Researcher: Which surface does the binder cover? The target is a nuclear transport factor 2 family protein from Piscinibacter, and the binder is an antibody Fv.

Target: MKTTETDVLCHSPEAAVRSLQAAYRRGDLEAAVRCQDFRSEAILRMRRQAISFDAEAIERKARSLELSFRQATVERWPDFEGVTSTITSVEQIFDEFYMAIETGTVGACTYVRTLHLSWIGNRWSVLGAMHRPCTHG

Starting design: VH: QVQLVQSGAEVKKPGSSVKVSCEASGVTISDNAFSWVRQAPGQGLEWMGGIDLLFEEINYAQKFQGRVTITADGLTSTVYMELSRLRSEDTAVYFCARPNERIADFVDPLDIWGQGTMVTVSA VL: DIQMTQSPSSLSASVGDRVTITCRASQSIFRFLNWYQQKPGKAPSLLIFSASKLQSGVPSRFSGSGSGTDFTLTISSLQPEDFATYYCQQSFILPGTFGQGTKVEIK

Predicted structure:
């Protein structure tokens, strides 16, 4: 049970994305949190915002990102019913950071969007929240 | 879909200040980022600064540091940009813009733009 | 700051022509490059993000390529509605600087 599908089965970008979607479908917040890498997300955000940082600043931001993710998810639980998608490309940006293109469908709507991922500690993780696609047109 | 509606055109004298509003309709703004971009007549786009409301972070382009102030009011879903000590070269259209993604910051692509606010600075 | 240099500053072309606009960054921005179209009197609109990904609703005649420091926007067959000014913007690191723009005029 604690050897989660996320930790063991996230050997690919697609597996990481599928694990997060599955956690959303079954209403499992802790599984959704385990699909994330808030520390890498904090580093990426701080680097791109030209914010000087040390280990303490990274940990503070990572904690804030986790709290925000938990609160947003509980307030508006993402509905992934009927969503089918694939990862059509993955490119390294730098270091542990990757950009992935997700292509998929929800009902009659098709979509293409960018996801950020990390590869660290022999697992793929999603950086940032995933929302239901096709909700804004 | 988020829509950004800006306050109306302004005519100002040199040395004064202007405060432009940008109201986000249809959503709360607390988990979003907004940028201000200006365009002088016949000129290109210039990023002025932005606010990340999730992390309560504000960044200004160095050119505007000390003259620009960006604030937000979550109750009215409105972001503001105030530019002080106006000069004639500050005559421009001022745009607010934001990324389309849920937990986004102002370095992400600016997908949603306000209609722009003309500010004219003349003696 | 990362400087973004567009070329050319302006061009005139006929309907049906292939148009190419280039953008160069002063340092690597990887694929964090966006293209915007702006028609007179209007706000800019996003055409391409992540160097090559077409924004929803943008005609397929628009395409983008490049990574690192050199990037290209291509309009494969220019249409009358493509008269506009085009801007690149790096979105790798603050401030998210724009190129100076390229005005495309229809002959």
């Amino acid at each position: 049970m604690k050897t989660t599908e996320t930790d063991v089965l996230c050997h690919s970008p697609e597996a990481a994305v599928r694990s997060l979607q599955a956690a959303y479908r079954r209403g499992d917040l802790e599984a959704a949190v385990r699909c994330q890498d808030f520390r890498s997300e904090a580093i990426l955000r701080m680097r791109r915002q030209a914010i000087s940082f040390d280990a303490e600043a990274i940990e503070r931001k990572a904690r804030s990102l986790e709290l925000s993710f938990r609160q947003a998810t509980v307030e508006r639980w993402p509905d992934f019913e009927g969503v089918t998608s694939t990862i059509t490309s993955v490119e390294q940006i730098f270091d542990e950071f990757y950009m992935a293109i997700e292509t998929g469908t929800v009902g009659a709507c098709t979509y293409v969007r960018t996801l950020h991922l990390s590869w660290i500690g022999n697992r793929w993780s999603v950086l940032g929240a995933m929302h239901r696609p096709c909700t804004h047109g | 879909q988020v829509q950004l509606v800006q306050s109306g055109a302004e005519v100002k004298k040199p040395g004064s200040s202007v405060k432009v509003s940008c109201e986000a309709s249809g959503v709360t703004i607390s988990d979003n980022a907004f940028s201000w971009v200006r365009q002088a007549p016949g000129q290109g786009l210039e990023w002025m600064g932005g606010i990340d409301l999730l992390f309560e972070e504000i960044n200004y382009a160095q050119k505007f540091q000390g003259r620009v102030t960006i604030t937000a009011d979550g109750l009215t879903s409105t972001v503001y940009m105030e530019l002080s000590r106006l000069r004639s070269e500050d005559t421009a259209v001022y745009f607010c813009a934001r990324p389309n993604e849920r937990i986004a910051d102002f370095v992400d692509p600016l997908d949603i733009w306000g209609q722009g606010t003309m500010v004219t600075v003349s003696a | 700051d990362i400087q973004m240099t567009q070329s050319p500053s302006s061009l005139s072309a006929s309907v049906g022509d292939r148009v190419t606009i280039t953008c160069r960054a002063s340092q690597s921005i990887f694929r964090f490059l966006n293209w915007y179209q702006q028609k007179p009197g209007k706000a800019p609109s996003l055409l391409i993000f992540s160097a090559s990904k077409l924004q929803s609703g943008v005609p397929s005649r628009f395409s983008g390529s490049g990574s690192g420091t050199d990037f290209t926007l291509t309009i494969s067959s220019l249409q009358p509605e493509d008269f506009a000014t085009y801007y690149c913007q790096q979105s790798f690191i603050l401030p998210g600087t724009f190129g100076q723009g390229t005005k495309v005029e229809i002959k």

Modeller: It covers a helical patch bearing Arg45, Arg48 and Lys61, plus neighbouring strands bearing Glu91, Ile93, Phe94 and Met99. Numbering is sequential along each chain, not an antibody scheme. All structures and binding effects here are computed predictions, not measurements. The starting design is our first reference.

Researcher: Does heavy-chain p.Glu57Gln/light-chain p.Phe92Leu tend to improve or spoil binding?

Modeller: It is predicted to spoil it badly. In the reference, Glu57 in CDR-H2 pairs with target Lys61, and Phe92 in CDR-L3 rests on target Phe94. The mutant has no reliable pose, so the lost charge, the lost ring or both could be responsible.

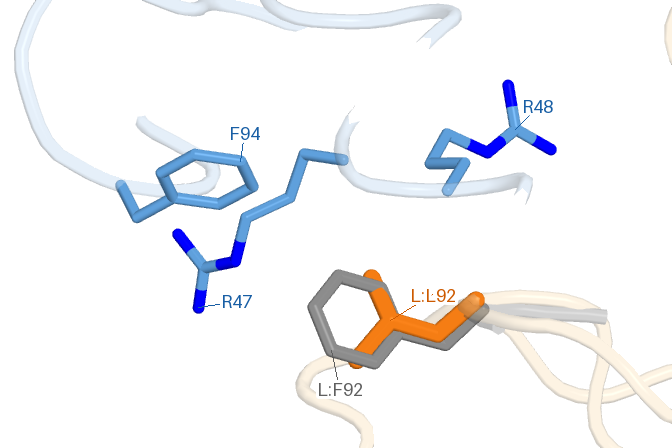
Light-chain p.Phe92Leu overlaid on the earlier pose near target Arg47, Arg48 and Phe94, with the old side chain gray, the new orange and target residues blue. Throughout, dashed lines are the polar contacts of just the one model drawn; the text follows the consensus of the predictions, so the two can differ.

Researcher: Does light-chain p.Arg31Asp strengthen binding?

Modeller: No, predicted binding gets far weaker. Arg31 in CDR-L1 forms a salt bridge with target Glu91. Aspartate would set acid against acid, which may explain why no dependable pose emerges.

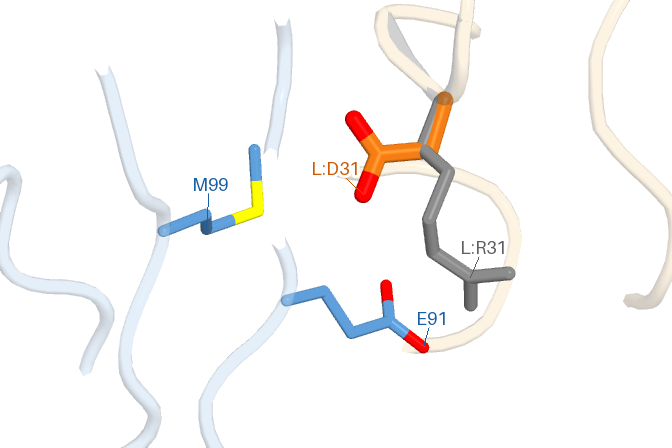
Light-chain p.Arg31Asp overlaid on the earlier pose beside target Glu91 and Met99.

Researcher: Should I expect heavy-chain p.Phe55Val to boost binding?

Modeller: Yes, a boost is predicted, and this mutant becomes the reference. Phe55 in CDR-H2 lies against target Arg45, Lys61 and Leu65; valine keeps Arg45 and Leu65. Heavy-chain Leu54 leaves target Ser68, but Glu57 gains a salt bridge to target Arg45, and Glu101 a hydrogen bond to the target's Cys134 backbone. A smaller side chain may let the loop settle better.

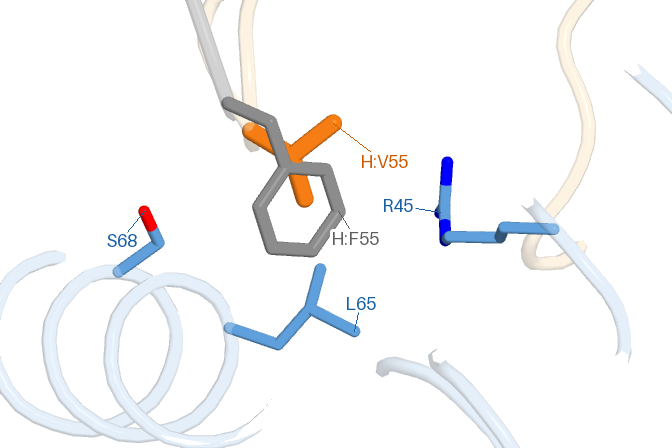
Heavy-chain p.Phe55Val near target Arg45, Leu65 and Ser68, with the old binder overlaid on the new pose.

Researcher: Is heavy-chain p.Ala104Glu an improvement over the reference?

Modeller: No, it is a predicted step backward. Ala104 in CDR-H3 sits against target Gly128, and its backbone hydrogen-bonds to target Arg45. Glutamate loses both and only grazes target His116, suggesting little room for a long, charged side chain.

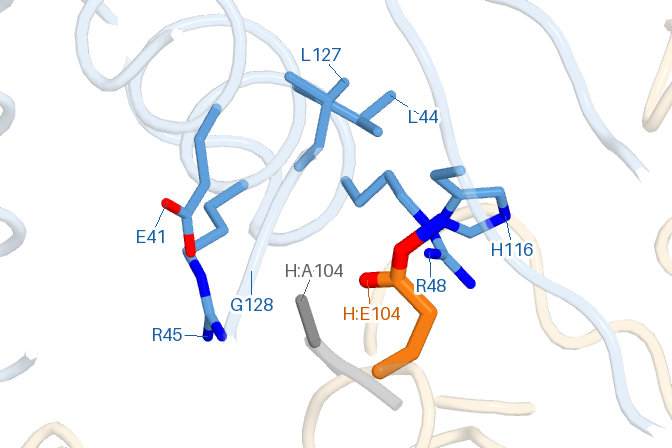
Heavy-chain p.Ala104Glu among target residues including Arg45, His116 and Gly128.

Researcher: After heavy-chain p.Asp52Gln/p.Glu101Ile, does the binder attach better?

Modeller: No, it is modelled to attach less well. Neutral glutamine gives up the salt bridge from Asp52 in CDR-H2 to target Arg45. In CDR-H3, isoleucine trades Glu101's contacts with target Arg113 and Cys134 for His131. Heavy-chain Ser30 also loses its hydrogen bond to target Arg76. The broken salt bridge is a plausible cause, but neither edit is isolated.

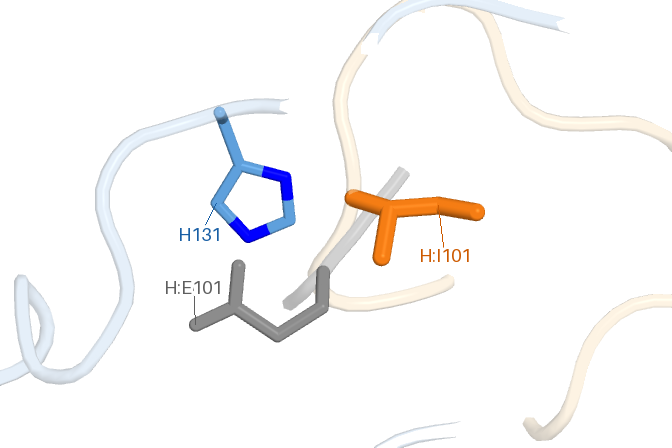
Heavy-chain p.Glu101Ile beside target His131, with the old binder overlaid on the new pose.

Researcher: What does heavy-chain p.Ser30Gly do to affinity?

Modeller: It leaves predicted affinity about the same, so serine stays. Glycine lacks the hydroxyl of this CDR-H1 serine and merely brushes target Arg76, so the hydrogen bond there seems dispensable.

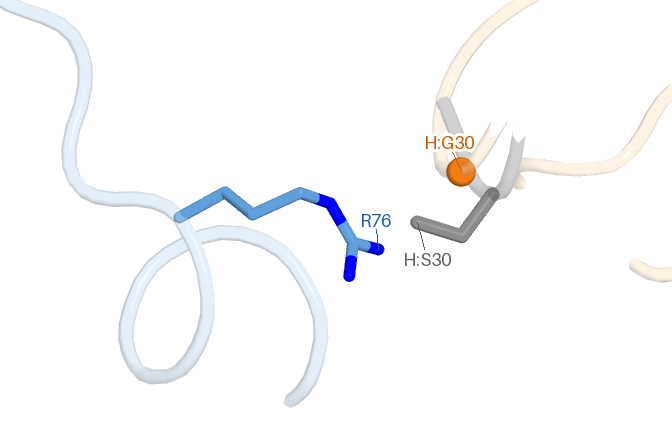
Heavy-chain p.Ser30Gly beside target Arg76.

Researcher: Does heavy-chain p.Asp105Asn/p.Asp108Arg tend to help or harm binding?

Modeller: It is predicted to harm it severely. Both CDR-H3 aspartates form salt bridges with target Arg48. Asn105 only skims target His116 and Leu127, and Arg108 finds no stable partner. Removing two negative charges and adding a positive one probably suits Arg48 poorly.

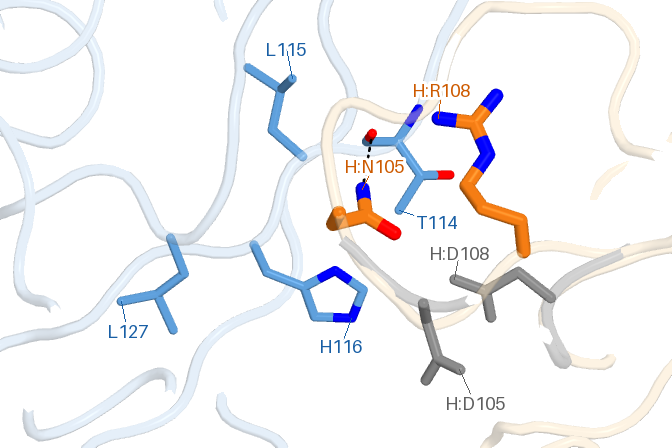
Heavy-chain p.Asp105Asn/p.Asp108Arg near target Thr114, His116 and Leu127, with the old binder overlaid on the new pose.

Researcher: Does heavy-chain p.Asp105Phe/light-chain p.Phe30Ser make binding stronger?

Modeller: No, computed binding is much weaker. Phe105 touches target Glu41, Leu44, Arg45 and His116 but cannot make the salt bridge to Arg48. In CDR-L1, serine abandons Phe30's hydrophobic contact with target Ile93 and Phe94. The new packing apparently cannot offset these losses, whose shares are unknown.

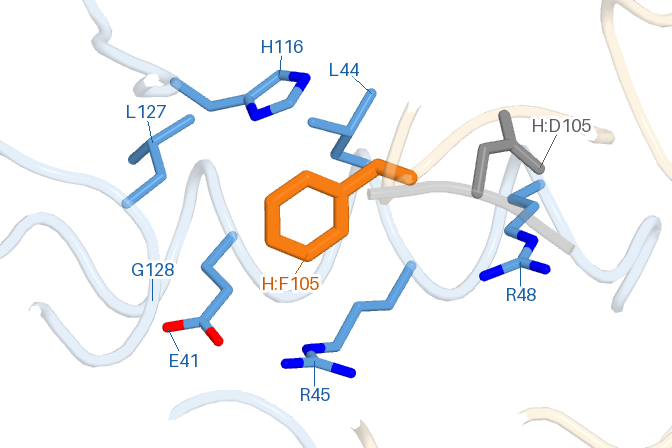
Heavy-chain p.Asp105Phe near target Glu41, Leu44, Arg45, Arg48 and His116, with the old binder overlaid on the new pose.

Researcher: Should I expect a boost from heavy-chain p.Val55His/p.Phe106Ile?

Modeller: Yes, the predictions show a boost, and both edits enter the reference. Valine only packs against target Arg45 and Leu65, whereas histidine's polar ring both touches and hydrogen-bonds to Arg45. Position 106 in CDR-H3 has no lasting target contact before or after. Histidine offers the more visible explanation, though the credit cannot be divided.

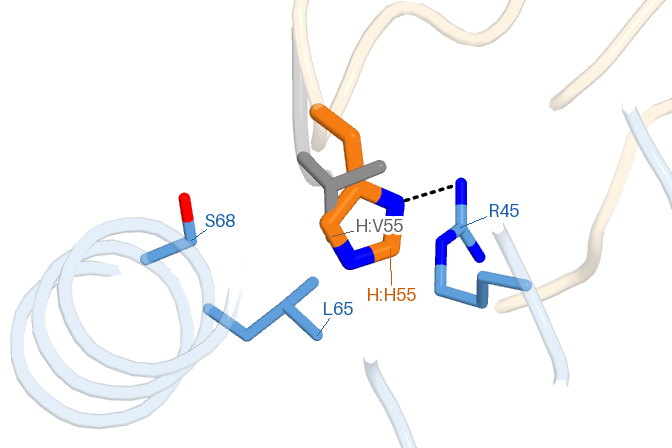
Heavy-chain p.Val55His near target Arg45, Leu65 and Ser68.

Researcher: Does heavy-chain p.Glu57Trp/light-chain p.Ile93Val improve on the reference?

Modeller: No, it is a large predicted step backward. Glu57 makes salt bridges to target Arg45 and Lys61 and a hydrogen bond to Gln49; tryptophan merely lies against them. The pose shifts, and heavy-chain His55 loses Arg45. Valine in CDR-L3 keeps isoleucine's contacts with target Arg48 and Ala50, so suspicion falls on the bulky, uncharged tryptophan.

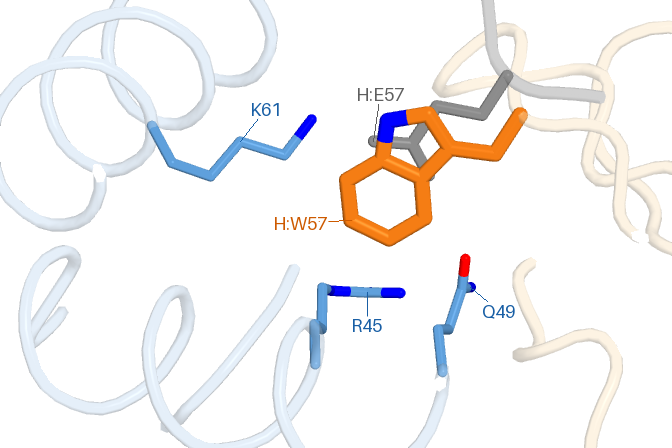
Heavy-chain p.Glu57Trp beside target Arg45, Gln49 and Lys61.

Researcher: With light-chain p.Phe32Tyr/p.Ser50Tyr, does the binder attach better than before?

Modeller: Yes, it is predicted to attach better, making this mutant the reference. Tyr32 in CDR-L1 retains phenylalanine's packing on target Arg48, Ile93 and Met99 and adds a hydrogen bond to His116. Tyr50 in CDR-L2 still touches target Met99 and replaces serine's hydrogen bond to Thr114 with packing. Light-chain Phe49 also reaches Thr114. Together, the tyrosines seem to cover the strands more fully.

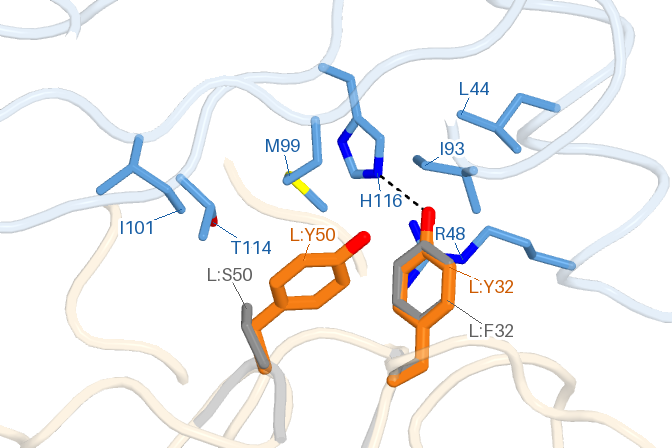
Light-chain p.Phe32Tyr/p.Ser50Tyr among target residues including Arg48, Ile93, Met99, Thr114 and His116.

Researcher: What does heavy-chain p.Glu101Thr do to affinity?

Modeller: Predicted affinity is essentially unchanged, and the reference stays. Glu101 now rests on target His131, while the shorter threonine makes no consistent contact. That interaction seems to count for little.

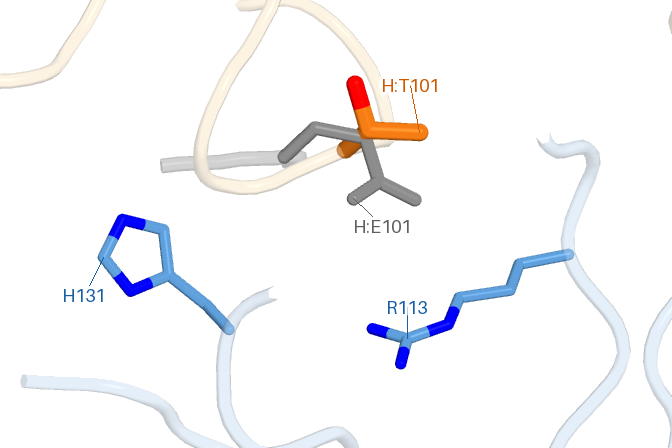
Heavy-chain p.Glu101Thr near target Arg113 and His131.

Researcher: Does heavy-chain p.Val27Ser tend to improve or spoil binding?

Modeller: It seems to do neither in the predictions, so valine stays. This CDR-H1 position is peripheral: valine just grazes target Gly137, and serine just grazes target Arg76.

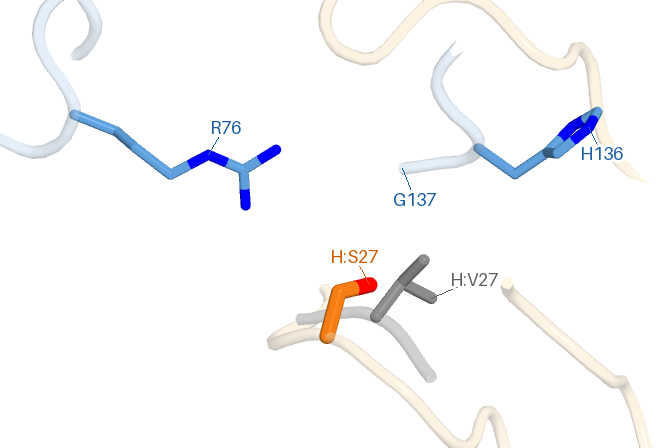
Heavy-chain p.Val27Ser near target Arg76, His136 and Gly137.

Researcher: Does heavy-chain p.Asn100Ser/light-chain p.Leu94Val strengthen binding?

Modeller: No, modelled binding stays about the same, and neither edit is kept. Ser100 in CDR-H3 touches target His136, where asparagine has no regular partner. Val94 in CDR-L3 loses leucine's contact with target Gln49 but keeps the backbone-to-backbone hydrogen bond with Arg48, which needs no particular side chain. Gains and losses may cancel.

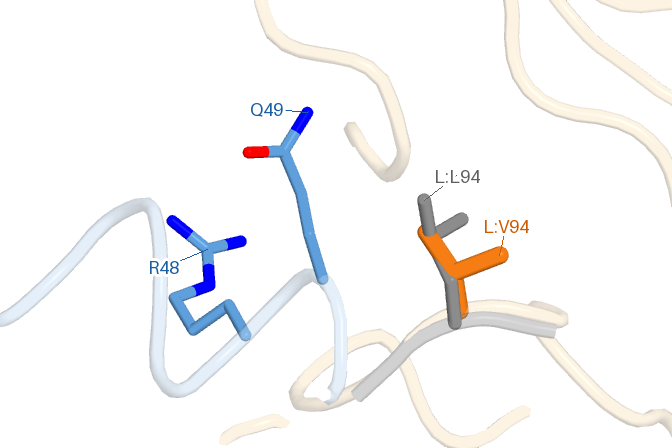
Light-chain p.Leu94Val beside target Arg48 and Gln49.

Researcher: Should I expect light-chain p.Phe30Leu/p.Tyr32Trp to boost binding?

Modeller: No, expect a decline. Leu30 keeps target Phe94 but loses Ile93. Trp32 retains tyrosine's packing and adds target Phe94, yet drops the hydrogen bond to His116. Light-chain Lys53 gains a salt bridge to target Glu91, while Tyr50 and Phe92 lose contacts. Either edit could be upsetting the fit.

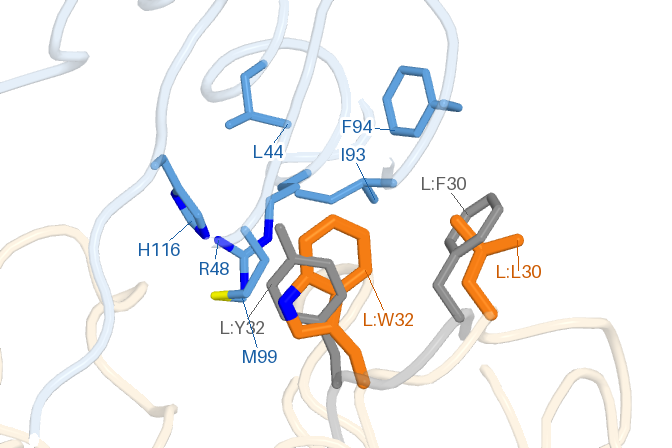
Light-chain p.Phe30Leu/p.Tyr32Trp near target Arg48, Ile93, Phe94, Met99 and His116.

Researcher: Is heavy-chain p.Arg102Met/light-chain p.Tyr32Lys an improvement over the reference?

Modeller: No, the predictions put it a step behind. Methionine in CDR-H3 touches target His131, as arginine does. Lys32 keeps target Met99 and the hydrogen bond to His116, but loses the ring's packing on Ile93 and Arg48 and brings a positive charge close to Arg48. Repulsion and poorer packing are likely causes, though lysine is not isolated.

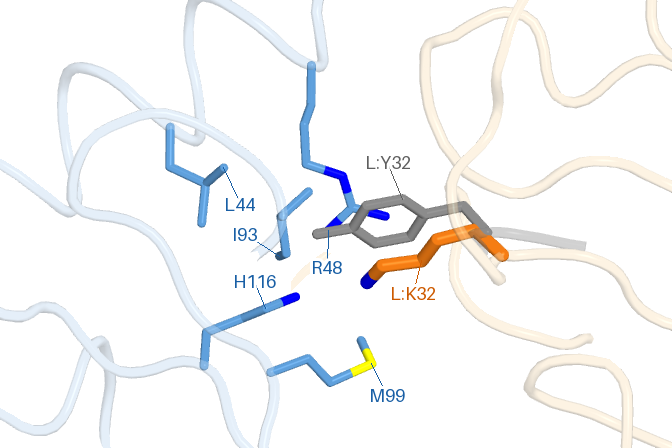
Light-chain p.Tyr32Lys near target Arg48, Ile93, Met99 and His116.

Researcher: After light-chain p.Arg31Thr, does the binder attach better?

Modeller: No, it is predicted to attach less well. Short, neutral threonine loses the salt bridge to target Glu91 and gains no contact in return. Along with the aspartate mutant, this suggests that the positive charge itself is useful.

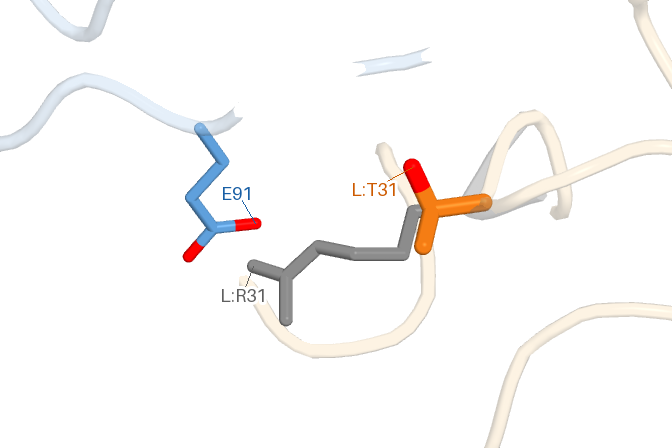
Light-chain p.Arg31Thr beside target Glu91.

Researcher: Which design comes out best overall?

Modeller: The current reference, which differs from the start by heavy-chain p.Phe55His/p.Phe106Ile and light-chain p.Phe32Tyr/p.Ser50Tyr. Its predicted binding is far better than the start's, with a confidently modelled interface.

Final design: VH: QVQLVQSGAEVKKPGSSVKVSCEASGVTISDNAFSWVRQAPGQGLEWMGGIDLLHEEINYAQKFQGRVTITADGLTSTVYMELSRLRSEDTAVYFCARPNERIADIVDPLDIWGQGTMVTVSA VL: DIQMTQSPSSLSASVGDRVTITCRASQSIFRYLNWYQQKPGKAPSLLIFYASKLQSGVPSRFSGSGSGTDFTLTISSLQPEDFATYYCQQSFILPGTFGQGTKVEIK

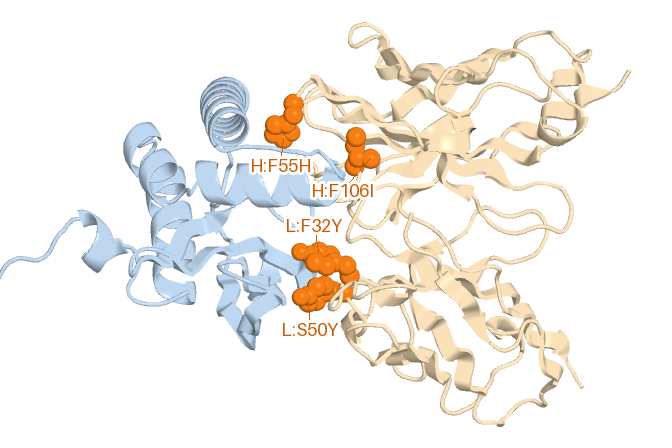
The whole final complex, with the target pale blue, the binder pale orange and side chains differing from the start as orange spheres.

Researcher: What does this target want from a binder?

Modeller: The predictions favor acids at heavy-chain 52, 57, 105 and 108, facing target Arg45, Arg48 and Lys61, although those positions change only in paired edits. They favor arginine at light-chain 31, opposite target Glu91. Over the strands they favor aromatics: light-chain Phe30, Tyr32, Tyr50 and Phe92, with Tyr32 also hydrogen-bonding to target His116. Light-chain CDR-L3 holds target Arg48 through backbone hydrogen bonds.

Heavy-chain 55 does better with something smaller than phenylalanine, either valine or, alongside Ile106, histidine. Heavy-chain 104 prefers small alanine to glutamate, while heavy-chain 27, 30 and 101 appear tolerant. The predictions argue against like charges near target Arg48 or Glu91, trading salt bridges for bulky rings, and stripping aromatics from the hydrophobic patch.